Nanobody design against a Spx/MgsR family transcriptional regulator from Bacillota

Target sequence: MKALLIGYKSCSTCKKTEKFLEEKKIDYKFQDVKEEKPEKDQIKDLYEKSGLEIKKFFNTSGQIYRKLNLKDKLKDMTEDEKLDLLASDGMLLKRPILVYGDDVVVGRLNIEKYFEK

Starting nanobody, numbered sequentially along the chain: EVQLVESGGGLVQPGGSLRLSCAASGRTSNTVFMGWYRQAPGKGRELVAGILSTGLILGYADSVKGRFTISRDNAKNTLYLQMNSLRPEDTAVYYCAFIAYYESEDGDDVVEYWGQGTLVTVSS

Here is the predicted structure of the unmutated complex.
Amino acid sequence: MKALLIGYKSCSTCKKTEKFLEEKKIDYKFQDVKEEKPEKDQIKDLYEKSGLEIKKFFNTSGQIYRKLNLKDKLKDMTEDEKLDLLASDGMLLKRPILVYGDDVVVGRLNIEKYFEK
Amino acid sequence: EVQLVESGGGLVQPGGSLRLSCAASGRTSNTVFMGWYRQAPGKGRELVAGILSTGLILGYADSVKGRFTISRDNAKNTLYLQMNSLRPEDTAVYYCAFIAYYESEDGDDVVEYWGQGTLVTVSS
């Protein structure tokens, strides 16, 4: 079974996650959020399969999230508008995201936990 | 680097209109956000309106909703702010800003480019 790891190639957290998957011998493909930007349909599928709140899919540690005050702006947006926003710029997407079978796991530590059970 | 030049400011009576322009030149690739900010005397700089490089509008400051409109012309690489029904409290220096990503170890770093500002004075 082949995993999909969605992230940014220069991101240290994403690189650490790749090393973790390789050490665990998990077969995976890497999707770079800039070179292969996730489109709205893909993001919607990730969101729906994850069972997480849509807010968890935003890169809240990023400078652009803070400089645009997205914390406050998201409060006034519909779910569809939030999906449009995430699709507008792959760097707004929280990373890394693991897709493994039917499971969607967001964040390095959660991905590591996923494989520890 | 990016160079930004604002124009269109001036003196206008309450209820009047102005259209601000921000002409961008240089390398505008990797721009993610373009916005208008303003700074009134004795106050901090506030975001008035913003638009993403994809055209998605991030809304307006509550104080300008329904009166101001942000737009852009991609062919001319120009950002606009149409200001209608101007009030004395809109008096400020208006700045154009572009935010772009740049290569860094974590990839989350941005650079901000700012224009020189254009003064808008609304008074009788």

All structures and binding effects here are computed predictions, not measurements.

Step 1. Would you expect Val110Asn, in the binder's CDR3, to loosen its predicted hold on the target? Result: Yes, it loosens greatly, and the starting nanobody remains the working design. Val110 rests against the target's helical Gln63 and Lys67, and its backbone hydrogen-bonds to Gln63. With asparagine, no reliable bound arrangement emerges. A polar amide probably substitutes poorly for valine against the carbon-rich stems of these side chains.

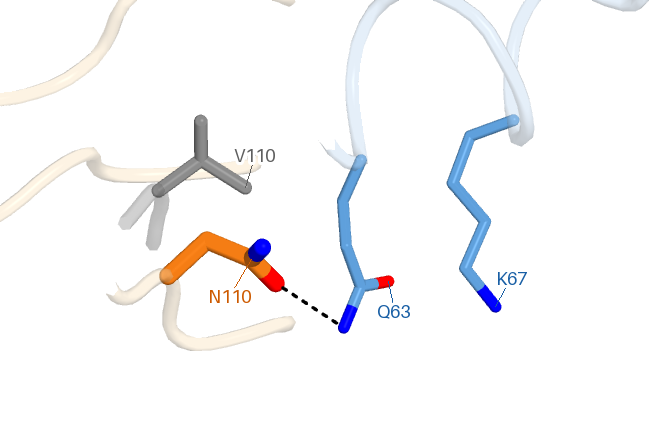
Val110Asn near target Gln63 and Lys67, with the old side chain gray, the new one orange and target residues blue. Each close-up shows one of several predicted models, with close polar atoms joined by dashes; some don't hold up in repeat predictions, and the text doesn't count them.

Step 2. Do Thr54Ser in CDR2 and Glu112Thr in CDR3 together sacrifice predicted binding strength? Result: No, predicted strength improves, and both changes enter the working design. Ser54 lies against target Ser88 as threonine did. Thr112 only grazes target Lys67, giving up glutamate's packing and salt bridge. That bridge is evidently dispensable here, but the contacts do not explain the gain, and neither change can be credited alone.

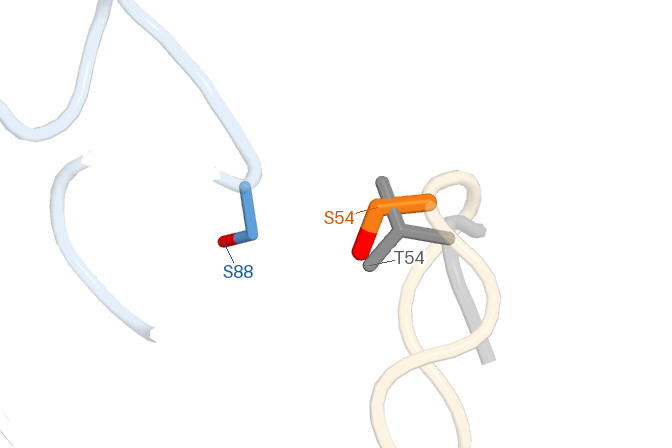
Thr54Ser beside target Ser88.

Step 3. Is a colleague right that Ser54Lys with Leu56Val, both in CDR2, gives poorer modelled binding than the working design? Result: Yes, it is poorer, and neither is kept. Lys54 still meets target Ser88, but the shorter Val56 touches Ser88 in place of Leu85, and binder Asp108 loses contact with target Gly62. Giving up a hydrophobic leucine pairing may contribute, as may the long, charged lysine.

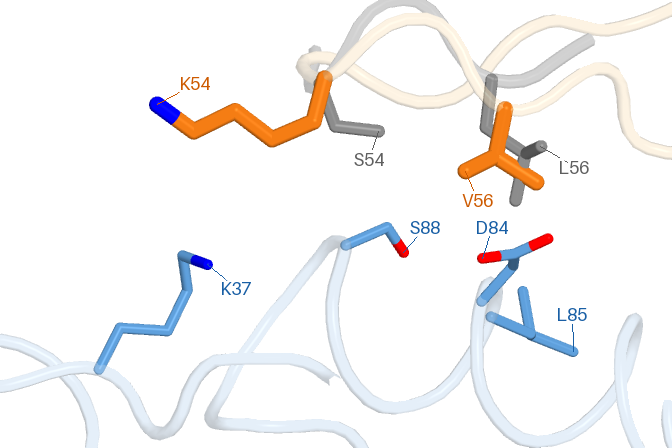
Leu56Val and Ser54Lys with target Lys37, Asp84, Leu85 and Ser88.

Step 4. Should we expect Leu56Gly in CDR2 and Asp109Asn in CDR3 to leave predicted binding intact, or alter it? Result: Alter it, much for the worse, so both are dropped. Asn109 keeps aspartate's hydrogen bond to target Gln63 and adds packing there. Gly56, lacking a side chain, loses target Leu85 and finds no lasting partner. That loss is the likelier cause, although removing the charge at 109 could also matter.

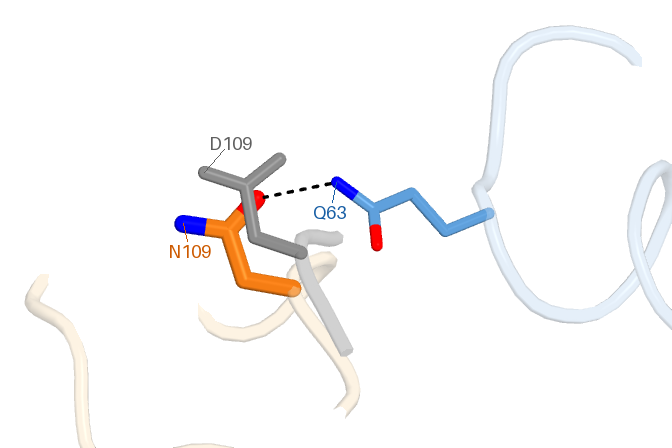
Asp109Asn beside target Gln63.

Step 5. If the binder carried Ser54Thr and Leu56His in CDR2, would its computed binding get stronger? Result: No, it would weaken sharply, and the working design stands. The restored Thr54 keeps contact with target Ser88. His56 only brushes target Leu85 and Ser88, whereas leucine sat firmly on Leu85, and binder Tyr101 stops packing against target Asp89. A flat, polar ring may suit this helix poorly, though threonine could share the cost.

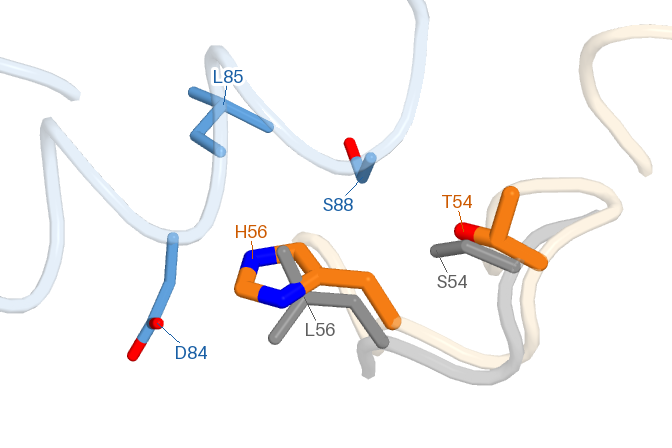
Leu56His and Ser54Thr with target Asp84, Leu85 and Ser88.

Step 6. Would you expect Tyr101Lys and Asp108Gly, both in CDR3, to loosen the modelled hold? Result: Yes, severely, and both are discarded. Tyr101 lies against target Ile64, Asp89 and Met91 and hydrogen-bonds to Asp89. Asp108 engages target loop residues, with a hydrogen bond to Asn59, packing on Gly62 and a salt bridge to Arg95. The variant has no dependable placement on the target, plausibly because the ring and the carboxylate disappear together.

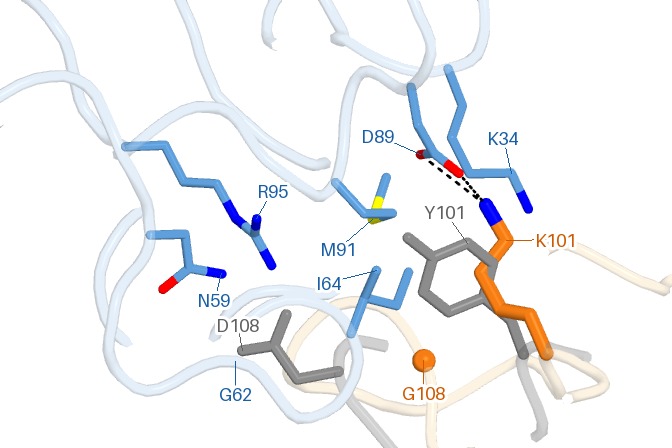
Tyr101Lys and Asp108Gly with target Lys34, Asn59, Gly62, Ile64, Asp89, Met91 and Arg95.

Step 7. Do Leu58Tyr in CDR2 and Val110Tyr in CDR3 sacrifice predicted binding strength? Result: Yes, a great deal of it, so neither is carried forward. Leu58 nestles against target Leu68, Leu70 and Lys73, while Val110 meets target Gln63, Ile64 and Lys67. With both tyrosines, the model settles on no trustworthy complex. Their bulk or their hydroxyls may fit badly, but the pair cannot show which position is responsible.

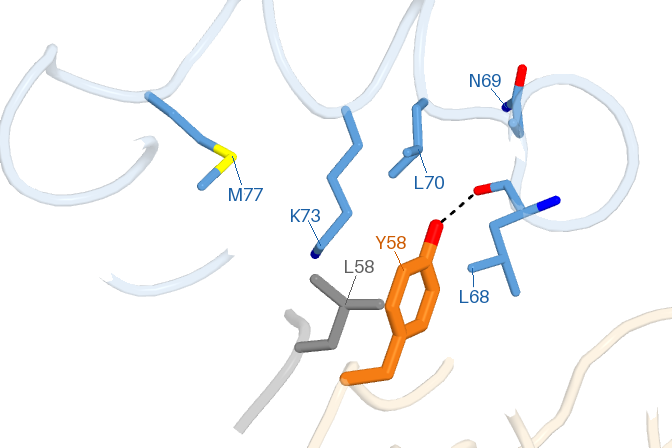
Leu58Tyr with target Leu68, Asn69, Leu70, Lys73 and Met77.

Step 8. Is it true, as a colleague thinks, that Asp108Ile with Thr112Ser, both in CDR3, is predicted to bind more poorly? Result: Yes, far more poorly, and both are set aside. Ile108 touches target Met91 but abandons Asn59, Gly62 and Arg95. Ser112 hydrogen-bonds to target Lys67, which threonine hardly reached, and binder Glu103 gains a hydrogen bond to target Tyr8. These additions apparently cannot replace aspartate's polar network.

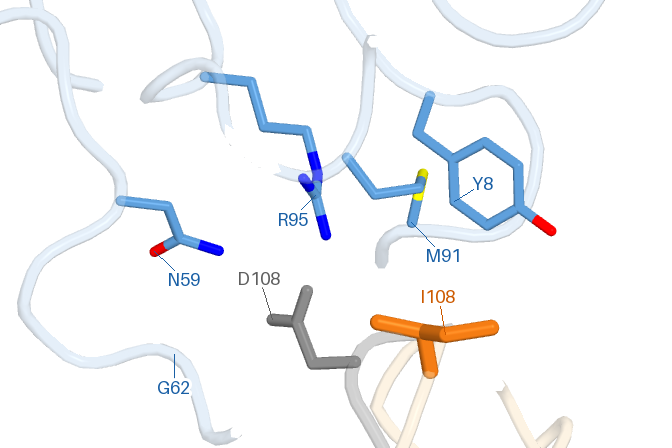
Asp108Ile with target Tyr8, Asn59, Gly62, Met91 and Arg95.

Step 9. Should we expect Asp108Glu in CDR3 to leave computed binding intact, or alter it? Result: Alter it, for the worse, so aspartate stays. Glutamate preserves the charge yet loses the contacts with target Asn59, Gly62 and Arg95. Its backbone hydrogen-bonds to target Gln63, while binder Val110 loses its own bond to that residue. The site seems to need aspartate's short reach as well as its charge.

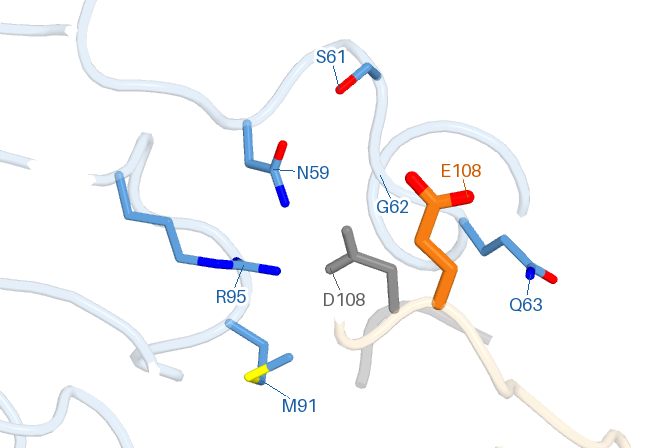
Asp108Glu with target Asn59, Ser61, Gly62, Gln63, Met91 and Arg95.

Step 10. With Leu56Gln in CDR2 and Tyr101Glu in CDR3, would predicted binding get stronger? Result: No, it would become much weaker, and neither is kept. No convincing bound structure forms. The changes remove leucine from target Leu85 and tyrosine from target Ile64, Asp89 and Met91. Both replacements offer less nonpolar surface, and glutamate might also be repelled by Asp89.

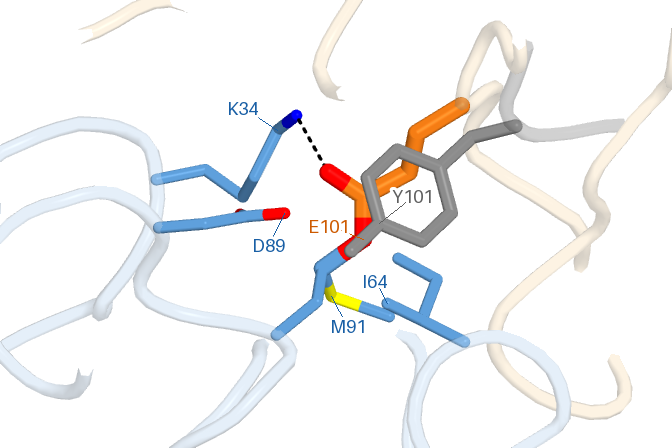
Tyr101Glu with target Lys34, Ile64, Asp89 and Met91.

Step 11. Would you expect Ile99Leu in CDR3 to loosen the predicted hold? Result: No, the hold is about the same, and the working design retains isoleucine. Ile99 now only skims target Ile64, Lys67 and Leu68. Leucine sits more firmly on Lys67, but binder Val32 loses contact with target Asp89. The two isomers are similarly hydrophobic, and the small gain and loss may cancel.

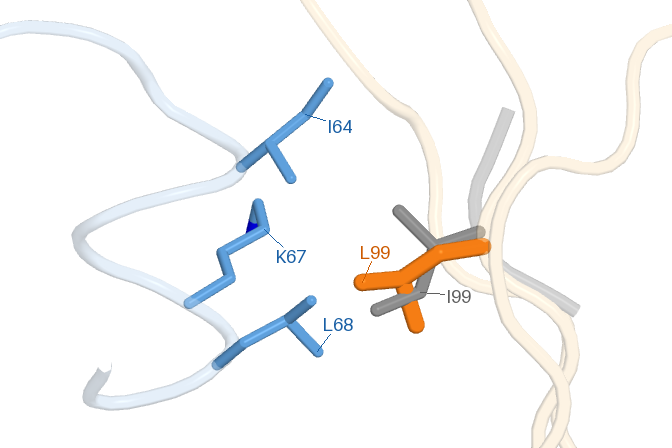
Ile99Leu with target Ile64, Lys67 and Leu68.

Step 12. Do Leu58Arg in CDR2 and Ile99Gln in CDR3 sacrifice modelled binding strength? Result: Yes, heavily, and both are dropped. The binder cannot be placed with any assurance. Arginine would bring positive charge to leucine's site among target Leu68, Leu70 and Lys73, while glutamine would put an amide near target Ile64 and Leu68. Either could be unwelcome on this largely hydrophobic surface.

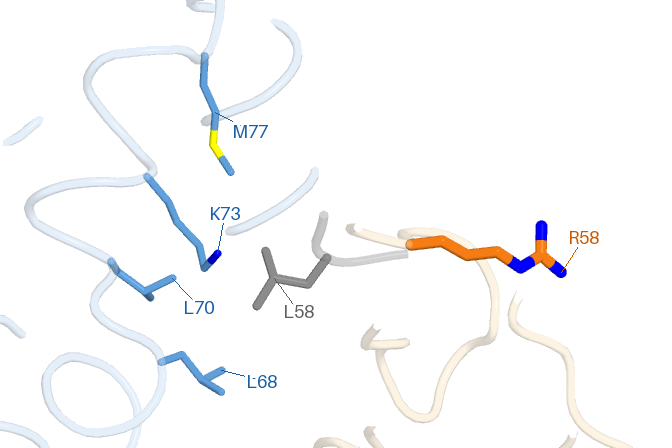
Leu58Arg, laid onto the earlier design's pose, with target Leu68, Leu70, Lys73 and Met77.

Step 13. Is a colleague right that Phe33Leu, in CDR1, lowers predicted affinity? Result: Yes, by a wide margin, so phenylalanine stays. Phe33 presses against target Leu68, and the leucine variant yields no credible complex. Since leucine is also hydrophobic, the ring's size and flat shape probably matter, perhaps in supporting neighbouring binder residues too.

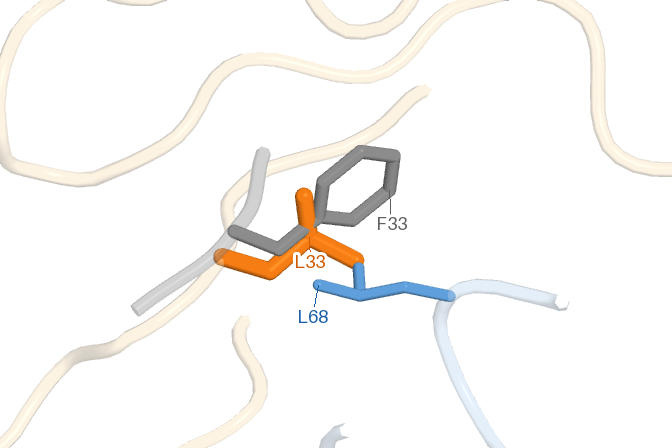
Phe33Leu beside target Leu68.

Step 14. Should we expect Phe33Met in CDR1 to leave predicted binding intact, or alter it? Result: Alter it, greatly for the worse, and it is discarded. Methionine still touches target Leu68, but other contacts shift. Binder Leu52 gains target Leu68, binder Glu105 gains target Ser12, and binder Leu58 forms a backbone hydrogen bond to target Lys73 while losing Leu70. Binder Val32 also loses target Asp89. These trades do not clearly explain the drop; a flexible chain may brace the interface less well than a ring.

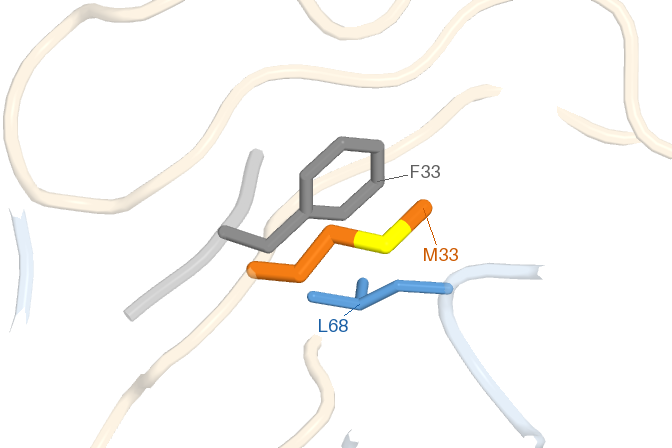
Phe33Met beside target Leu68.

Step 15. If the binder carried Glu105Met and Val110Asn in CDR3, would its modelled binding get stronger? Result: No, it would weaken greatly, and the working design stands. Glu105 only grazes target Ser10 and Cys11, whereas Val110 lies against target Gln63, Ile64 and Lys67. Again no reliable arrangement emerges. Asparagine alone had this effect in step 1, so it may suffice here; methionine brings no rescue.

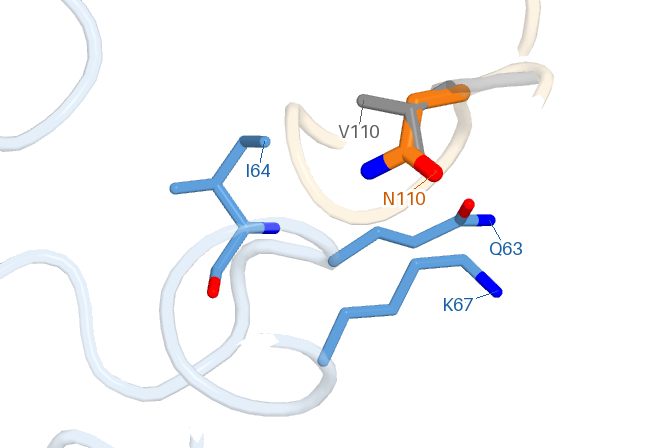
Val110Asn, laid onto the earlier design's pose, with target Gln63, Ile64 and Lys67.

Step 16. Would you expect Leu52Met in CDR2 to loosen the computed hold? Result: No, it tightens, and Met52 joins the working design. Leucine only brushed target Leu68, Leu85 and Ser88. Methionine settles against Ser88, and binder Leu56 gains contact with target Asp84. The longer, unbranched side chain plausibly closes a gap between CDR2 and this target helix.

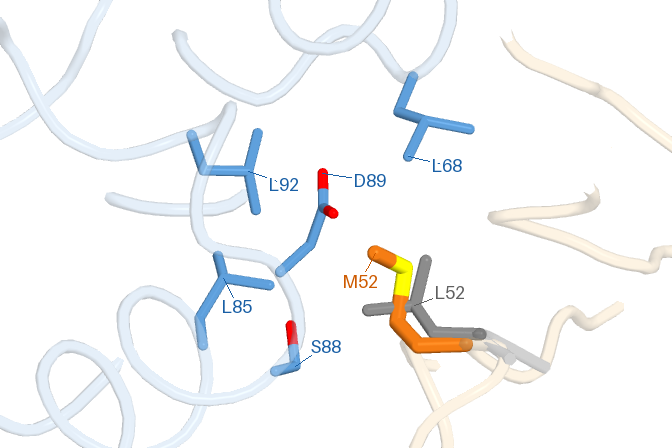
Leu52Met with target Leu68, Leu85, Ser88, Asp89 and Leu92.

Step 17. Do Phe33Tyr in CDR1 and Tyr101Trp in CDR3 sacrifice predicted binding strength? Result: Yes, some strength is lost, and neither is kept. Tyr33 still meets target Leu68, though binder Leu58 no longer does. Trp101 lies against target Lys34, giving up Ile64, Met91 and Asp89, including the hydrogen bond. The larger ring may not fit tyrosine's site, but the added hydroxyl at 33 could also contribute.

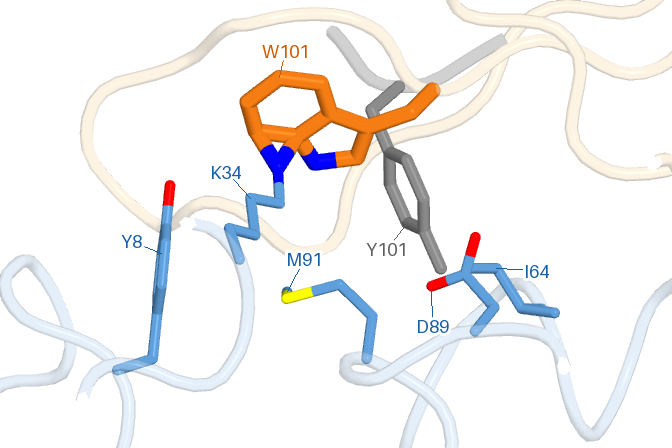
Tyr101Trp with target Tyr8, Lys34, Ile64, Asp89 and Met91.

Step 18. Is it true, as a colleague thinks, that Leu58Phe in CDR2 gives poorer predicted binding? Result: No, it is predicted to bind more strongly, and Phe58 is kept. The ring retains leucine's contacts with target Leu68, Leu70 and Lys73 and reaches Leu85, while its backbone hydrogen-bonds to Lys73. Binder Met52 also gains target Leu85, although binder Tyr101 loses target Ile64. A larger nonpolar side chain seems to fill this patch better, which hints that step 7 suffered from the hydroxyl or from Val110Tyr.

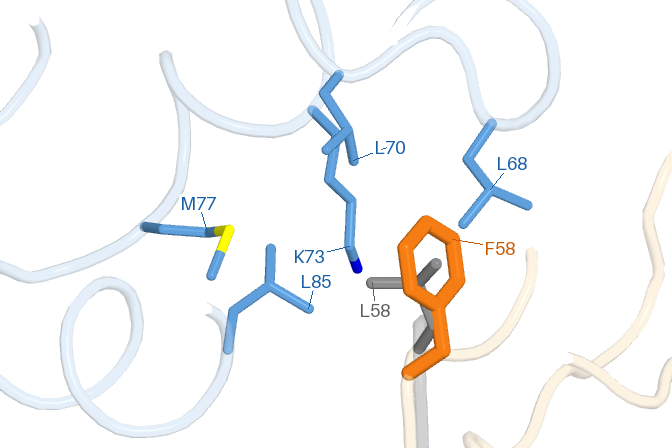
Leu58Phe with target Leu68, Leu70, Lys73, Met77 and Leu85.

The best design combines Leu52Met, Thr54Ser, Leu58Phe and Glu112Thr. It is predicted to bind far better than the start, with a confidently modelled interface.

Final sequence: EVQLVESGGGLVQPGGSLRLSCAASGRTSNTVFMGWYRQAPGKGRELVAGIMSSGLIFGYADSVKGRFTISRDNAKNTLYLQMNSLRPEDTAVYYCAFIAYYESEDGDDVVTYWGQGTLVTVSS

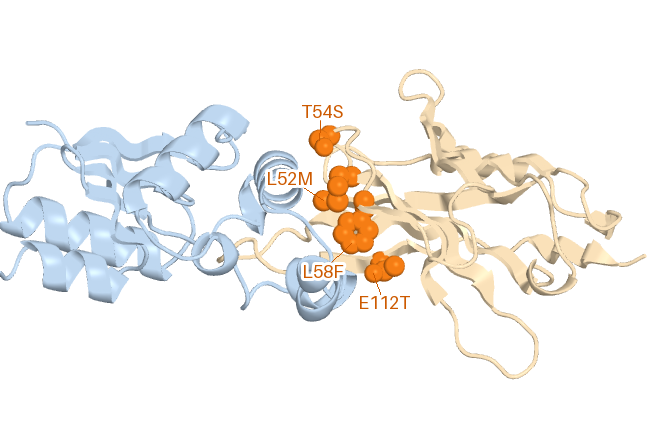
The final complex, with the target pale blue, the binder pale orange and the side chains that differ from the start as orange spheres.

What does this target want from a binder? On its helical surface, the predictions favor well-fitted nonpolar side chains: binder Phe33 on target Leu68, Phe58 among Leu68, Leu70, Lys73 and Leu85, and Met52 and Leu56 along Leu85 and Ser88. Binder Val32 and Ile99 cover target Ile64, with leucine tolerated at 99. Small Ser54 and uncharged Thr112 are favored as a pair.

In CDR3, the predictions favor a precise mix of polar bonds and packing: Asp108 for target Asn59 and Arg95, Tyr101 for target Asp89 and Met91, and Val110 against target Gln63 and Lys67. Binder Asp106 and Asp109 add hydrogen bonds to the target's Ser12 backbone and Gln63, respectively.

The predictions argue against leucine or methionine at binder position 33, asparagine at 110, and even glutamate at 108. With less certainty, because these changes come only in pairs, they also disfavor a smaller or polar residue at 56, arginine at 58, and replacing Tyr101.